Substitutions in a minibinder against a Planktothrix DUF3846 protein

A glutamate interrupts a run of aromatic and aliphatic residues in the target, a DUF3846 domain-containing protein from Planktothrix sp. All structures and binding outcomes here are computed, not measured.

Target sequence: MFLIINSEGMKTQESIPDLQEMKRLVGVENESAYIEFVFRQFSDLSIALVCDDEFVLKNLSPTCRTKQHILCGQVLVVALRNDGEIQSLTAQQIEQVKQELQLLATA

Starting 66-residue binder: MHFSSFSFLNMMEFKELLPKVKNPELYKRAQEVLKKYMKVREAGGLDILIERKFYDALEELRKEVQ

Structure prediction before any mutation:
């Protein structure tokens, strides 16, 4: 289970993405995105955001905000194990993301 | 060399803070983390564990130097 954030809002996916799927999902608008993991944005430090690492250069639209950053384009939210493997977000982690992440959907 | 919008700013901050650290153990550990981080980034790669360690070390530097 992971989250997809875009201009339409937040969507839950029942799968666990691999690296190639994350690149595809983040790069929907440009098809060849490099990805970046953004850590330490949530109270649960196992939760990370995944975004296009060139979104400023590409002038992608803002889609969400954390306490430290504005992120643009399609953004993913994933849970990570201590060994760096992606695991399913728990219901508690999803609730924390909903409480702590500000969606910047178009008005 | 490819740097993302966040990695570029974070690396500049890391390099600015590191020489201000007075704790020798933190200095040595943060220096090794930065070295590994730059090596992966210079190769155009992504290593999730090294990225996490970089963020953690940056937070430690921020707290030490304030």
């Amino acid at each position: 289970m992971f989250l997809i954030i875009n201009s339409e809002g937040m969507k839950t996916q029942e799968s666990i993405p691999d690296l190639q799927e994350m690149k595809r999902l983040v790069g929907v608008e440009n098809e060849s995105a490099y990805i970046e993991f953004v850590f330490r944005q949530f109270s649960d430090l196992s939760i990370a955001l995944v975004c296009d690492d060139e979104f400023v250069l590409k002038n992608l639209s803002p889609t969400c905000r954390t306490k430290q950053h504005i992120l643009c384009g399609q953004v993913l939210v994933v849970a990570l194990r201590n060994d760096g493997e992606i695991q399913s977000l728990t219901a508690q982690q999803i609730e924390q993301v909903k409480q702590e992440l500000q969606l910047l959907a178009t008005a | 060399m490819h740097f993302s919008s966040f990695s570029f700013l974070n690396m500049m901050e890391f390099k600015e803070l590191l020489p201000k650290v007075k704790n020798p153990e933190l200095y040595k550990r943060a220096q090794e983390v930065l070295k590994k981080y730059m090596k992966v980034r210079e190769a155009g790669g992504l290593d999730i564990l090294i990225e996490r360690k970089f963020y953690d070390a940056l937070e430690e530097l921020r707290k030490e130097v304030q």

That glutamate is target Glu36. Each step makes substitutions in the binder, always starting from the best design so far.

Step 1. Glutamate 51 to threonine and glutamate 64 to aspartate alter helix 3 of the starting design, which has no reliable pose. Predicted call: greatly enhances binding, so both are kept. Thr51 rests against target Phe37 and Phe39, while Asp64 makes no lasting contact. Threonine probably suits these rings better than a carboxylate, although neither substitution is tested alone.

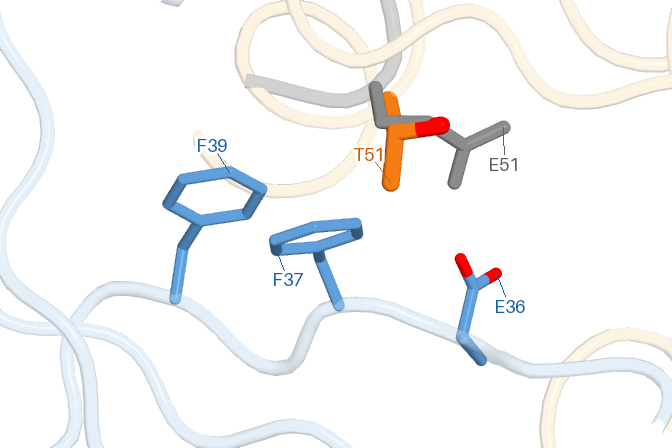
Glutamate 51 to threonine near target Glu36, Phe37 and Phe39, with the old side chain gray, the new orange and target residues blue. Dashes in these pictures mark polar contacts in a single prediction; the discussion ignores those that don't recur across predictions.

Step 2. Leucine 46 to phenylalanine changes a loop residue lying against target Ile35 and Phe37. Tyrosine 55 to isoleucine changes a helix 3 residue that hydrogen-bonds to target Glu36 and touches Phe39. The variant is likely a far poorer binder. It cannot be placed confidently, perhaps through crowding at position 46 or loss of the tyrosine hydroxyl.

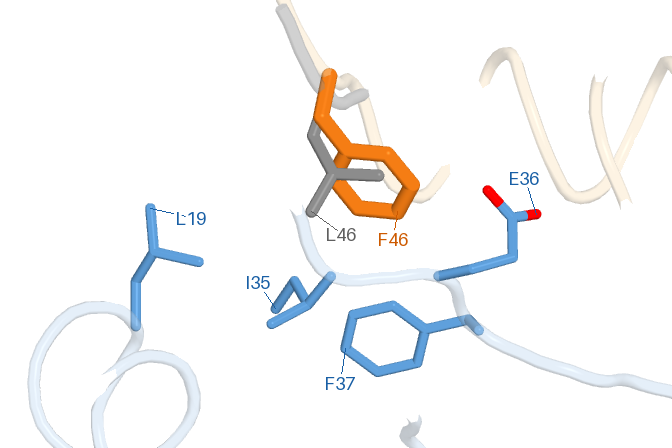
Leucine 46 to phenylalanine near target Ile35 and Phe37.

Step 3. Serine 5 to asparagine accompanies phenylalanine 6 to arginine. Ser5, in a loop, touches target Asp53. Phe6, in helix 1, nestles among target Glu36, Val38, Asp53, Phe55, His69 and Leu71 and shares a backbone hydrogen bond with Asp53. Predicted association is strongly disfavored. No reliable pose remains, plausibly because this partly hydrophobic pocket accommodates charge poorly.

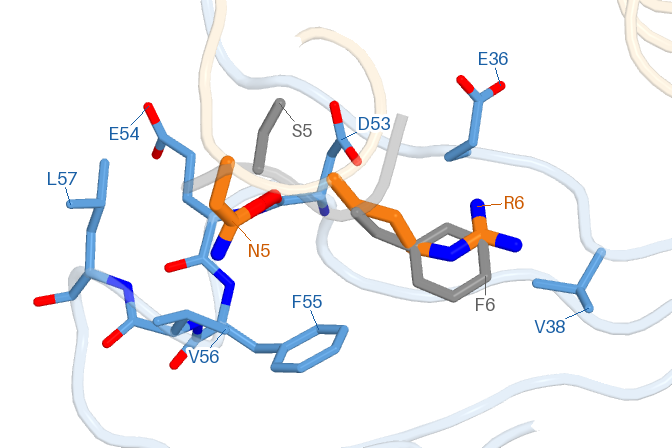
Serine 5 to asparagine and phenylalanine 6 to arginine near target Asp53 and Phe55.

Step 4. Phenylalanine 6 to tryptophan changes the pocket residue, and arginine 41 to leucine changes a helix 2 residue that salt-bridges target Glu36 and hydrogen-bonds to the Ile35 backbone. The prediction is much reduced binding. Trp6 stays in the pocket but misses target Leu71, Leu41 disengages, and binder Arg62 loses its hydrogen bond to target Gln68. Poorer ring fit and lost polar bonds may both contribute.

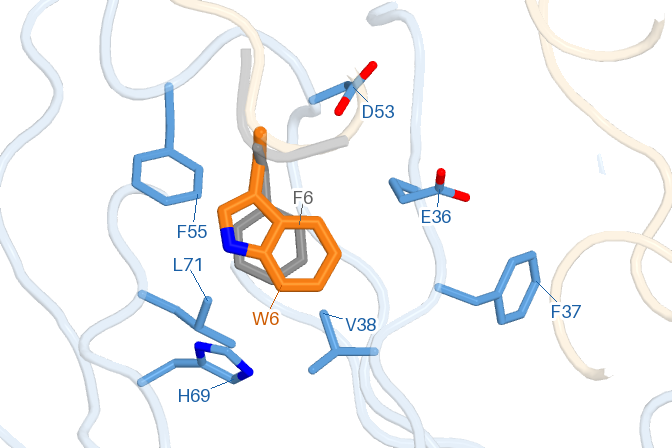
Phenylalanine 6 to tryptophan near target Phe55, His69 and Leu71.

Step 5. Serine 4 to valine alters a loop residue grazing target Val56 and Leu57. Arginine 52 to tyrosine alters a helix 3 residue that lies on target Phe39 and hydrogen-bonds to the Arg81 backbone. This is likely a far weaker binder. Val4 remains peripheral, and Tyr52 keeps the packing but loses the hydrogen bond, suggesting that arginine's long polar reach matters.

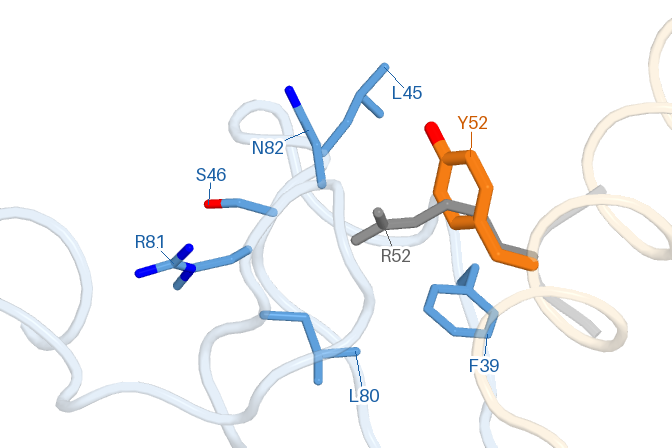
Arginine 52 to tyrosine near target Phe39 and Arg81.

Step 6. Lysine 36 to arginine and glutamate 42 to methionine change helix 2 residues without persistent target contacts. Predicted association is favored over the best design so far, and both are carried forward. Neither new residue engages the target. Binder Arg41 gains a hydrogen bond to target Tyr34, but does so in step 5 too, so the cause is uncertain.

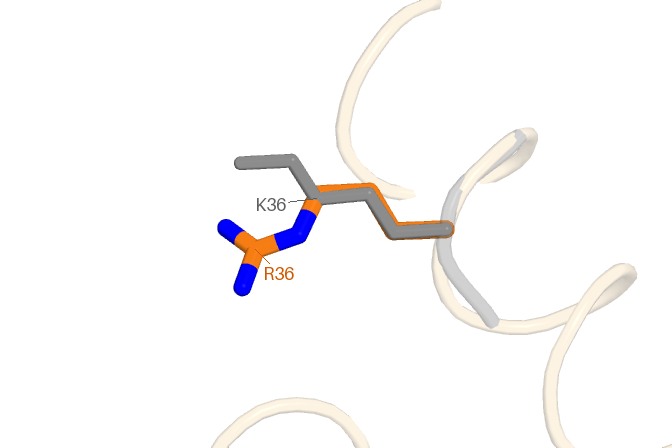
Lysine 36 to arginine, with no target residue close enough to draw.

Step 7. Serine 5 to lysine, leucine 46 to tryptophan and arginine 52 to tyrosine alter residues touching, respectively, target Asp53, Ile35 and Phe37, and Phe39 and Arg81. Predicted call: sharply reduces binding. No dependable pose emerges. As in steps 2 and 5, aromatic rings may be unsuited to positions 46 and 52.

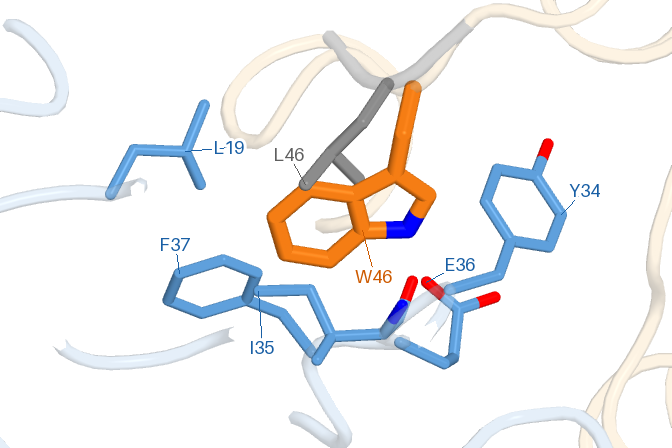
Leucine 46 to tryptophan, overlaid on the earlier pose, near target Ile35 and Phe37.

Step 8. Phenylalanine 6 to arginine recurs in the pocket, now with tyrosine 55 to phenylalanine beside target Glu36 and Phe39. The result is likely a far poorer binder. Its placement is uncertain, as in step 3, which points toward the shared arginine, though the missing hydroxyl may contribute.

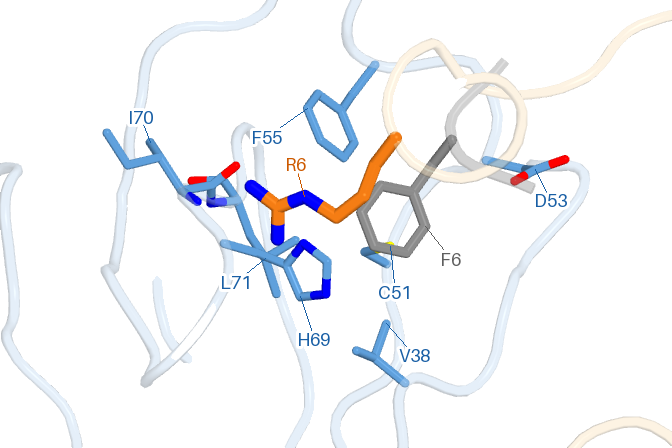
Phenylalanine 6 to arginine, overlaid on the earlier pose, near target Val38 and Phe55.

Step 9. Phenylalanine 6 to glutamate and leucine 46 to lysine change the pocket residue and the contact with target Ile35 and Phe37. Modelled association is strongly disfavored. The binder finds no convincing pose, probably because charged groups are costly to strip of water against nonpolar surfaces.

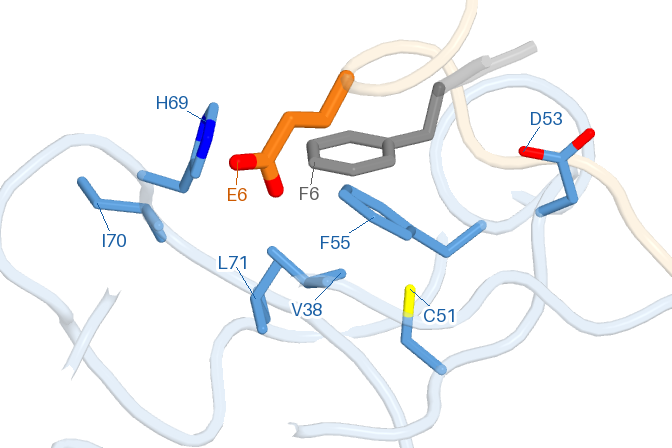
Phenylalanine 6 to glutamate, overlaid on the earlier pose, near target Asp53 and Leu71.

Step 10. Glutamate 16 to aspartate, glutamine 31 to glutamate and leucine 61 to isoleucine alter one residue per helix, none in regular contact with the target. The prediction is enhanced binding, and all three are kept. They stay off the interface, while binder Tyr55 gains packing against target Val38 and binder Arg41 loses a salt bridge to target Asp53. These shifts do not clearly explain the gain.

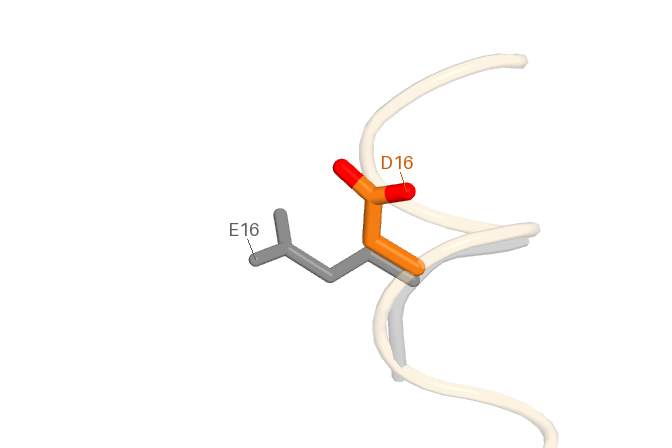
Glutamate 16 to aspartate, with no target residue close enough to draw.

Step 11. Arginine 41 to histidine changes the partner of target Tyr34, Ile35 and Glu36, and arginine 52 to tyrosine that of target Phe39 and Arg81. The variant likely binds far less well than the best design so far. It has no trustworthy pose, presumably because neither ring reproduces arginine's reach and charge.

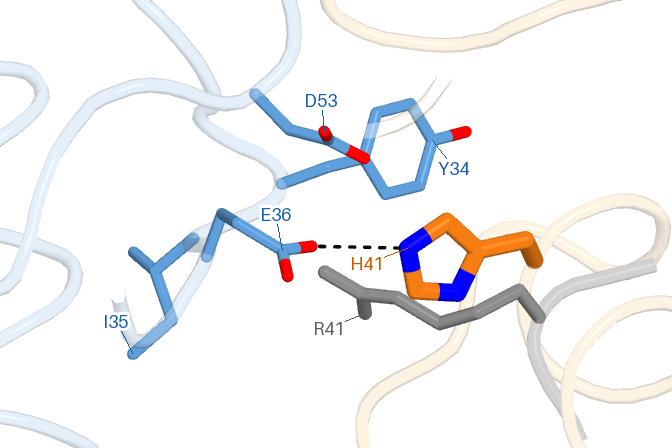
Arginine 41 to histidine near target Tyr34, Ile35 and Glu36.

Step 12. Glycine 45 to glutamate alters a loop residue whose backbone hydrogen-bonds to target Tyr34, and threonine 51 to serine alters the contact with target Phe37 and Phe39. Predicted association is disfavored. Glu45 keeps the backbone bond, but Ser51 only brushes target Glu36 and Phe39, and binder Phe6 and Tyr55 lose target Leu71 and Val38, respectively. Threonine's methyl group may help seat the binder.

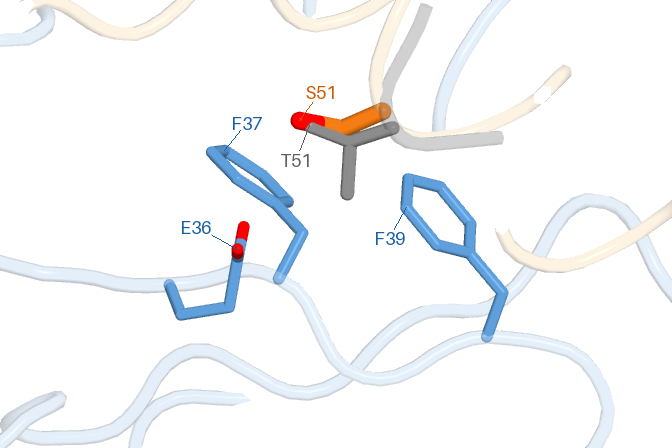
Threonine 51 to serine near target Phe37 and Phe39.

Step 13. Phenylalanine 6 to leucine, in the pocket, joins leucine 49 to alanine and aspartate 56 to tyrosine in helix 3. Leu49 touches target Asp83 and Gly84, and Asp56 salt-bridges target Arg40. Predicted call: greatly reduces binding. Leu6 misses target Val38, His69 and Leu71, Ala49 loses contact, and Tyr56 trades the salt bridge for packing against target Arg40 and Leu45. An underfilled pocket is one of several plausible causes.

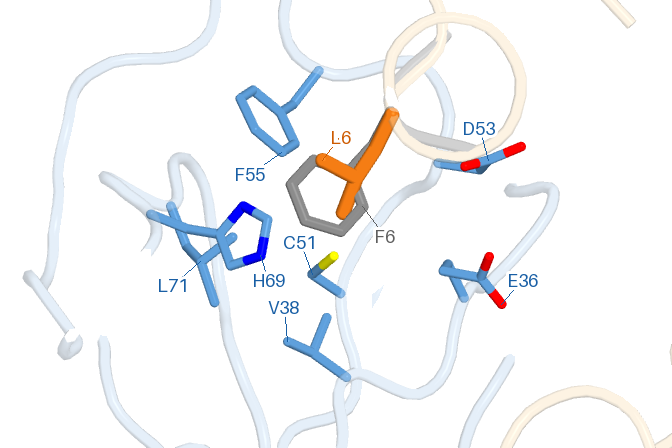
Phenylalanine 6 to leucine near target Val38, His69 and Leu71.

Step 14. Leucine 49 to phenylalanine changes the contact with target Asp83 and Gly84, and arginine 52 to serine that with target Phe39 and Arg81. This is likely a much poorer binder. No clear pose results; serine is probably too short to replace arginine, and the new ring may crowd its neighbors.

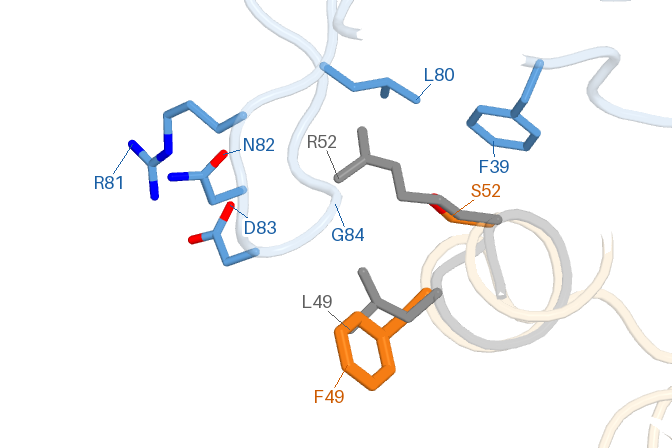
Leucine 49 to phenylalanine and arginine 52 to serine near target Phe39, Arg81 and Asp83.

Step 15. Phenylalanine 6 to leucine, arginine 41 to tyrosine and arginine 62 to lysine alter the pocket residue, the partner of target Tyr34 through Glu36, and a helix 3 hydrogen bond to target Gln68. Computed association is strongly disfavored. Leu6 misses target Val38, Asp53 and Leu71, Tyr41 disengages, and Lys62 scarcely reaches target Gln68. These losses probably add up.

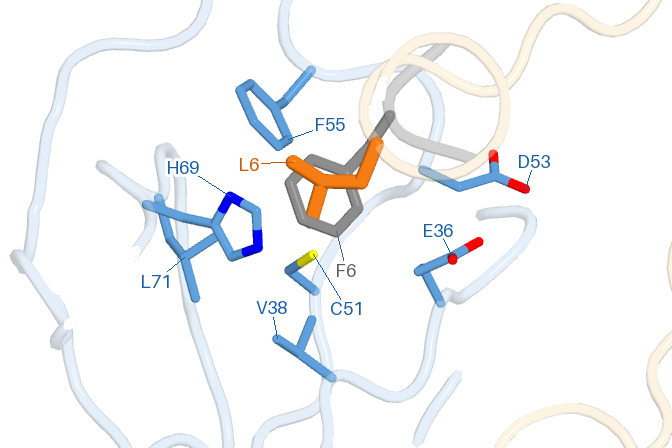
Phenylalanine 6 to leucine near target Val38, Asp53 and Leu71.

Step 16. Serine 5 to asparagine, aspartate 56 to glutamine and arginine 62 to threonine change the partners of target Asp53, Arg40 and Gln68, respectively. The prediction is much weaker binding. The pose is unresolved, possibly because glutamine cannot form the salt bridge and threonine lacks arginine's reach.

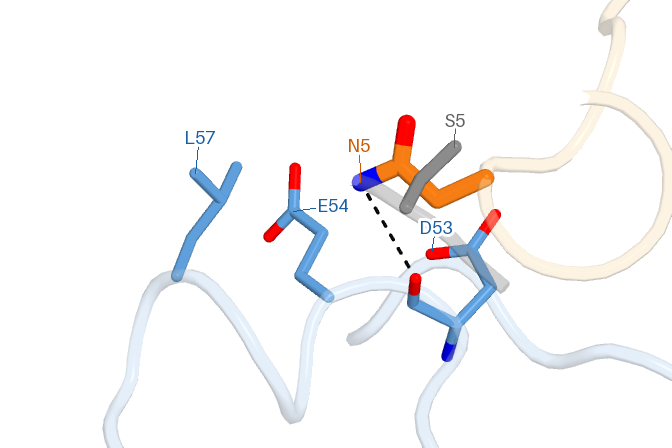
Serine 5 to asparagine near target Asp53, Glu54 and Leu57.

The best design overall comes from step 10. It carries the substitutions of steps 1, 6 and 10 and is predicted to bind far better than the start.

Final sequence: MHFSSFSFLNMMEFKDLLPKVKNPELYKRAEEVLKRYMKVRMAGGLDILITRKFYDALEEIRKDVQ

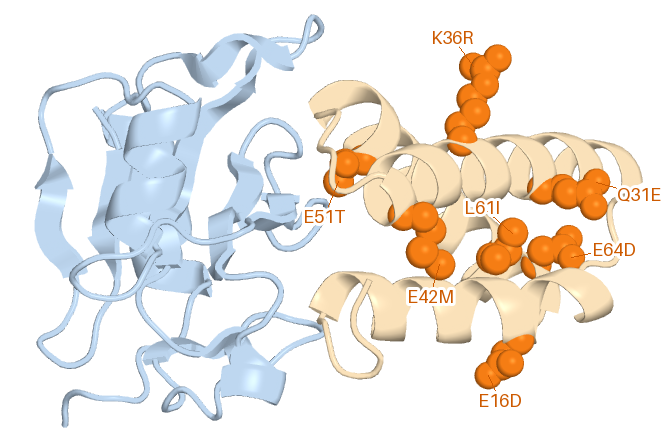
The final complex, with the target pale blue, the binder pale orange and side chains that differ from the start as orange spheres.

The predictions favor closely sized nonpolar contacts: binder Phe6 in the pocket lined by target Val38, Phe55, His69 and Leu71, and binder Leu46, Ile48, Thr51 and Tyr55 along the target strand from Ile35 to Phe39. Binder Leu49 covers target Asp83 and Gly84. Around these, they favor arginines at binder positions 41, 52 and 62, reaching target Glu36, the Arg81 backbone and Gln68, respectively, and aspartate at 56 opposite target Arg40.

They disfavor designs with charge at binder positions 6, 46 or 51, a larger or smaller residue at 6, aromatic rings at 46, or replacements for the interface arginines. Because every step combines substitutions, these preferences for individual positions remain inferences.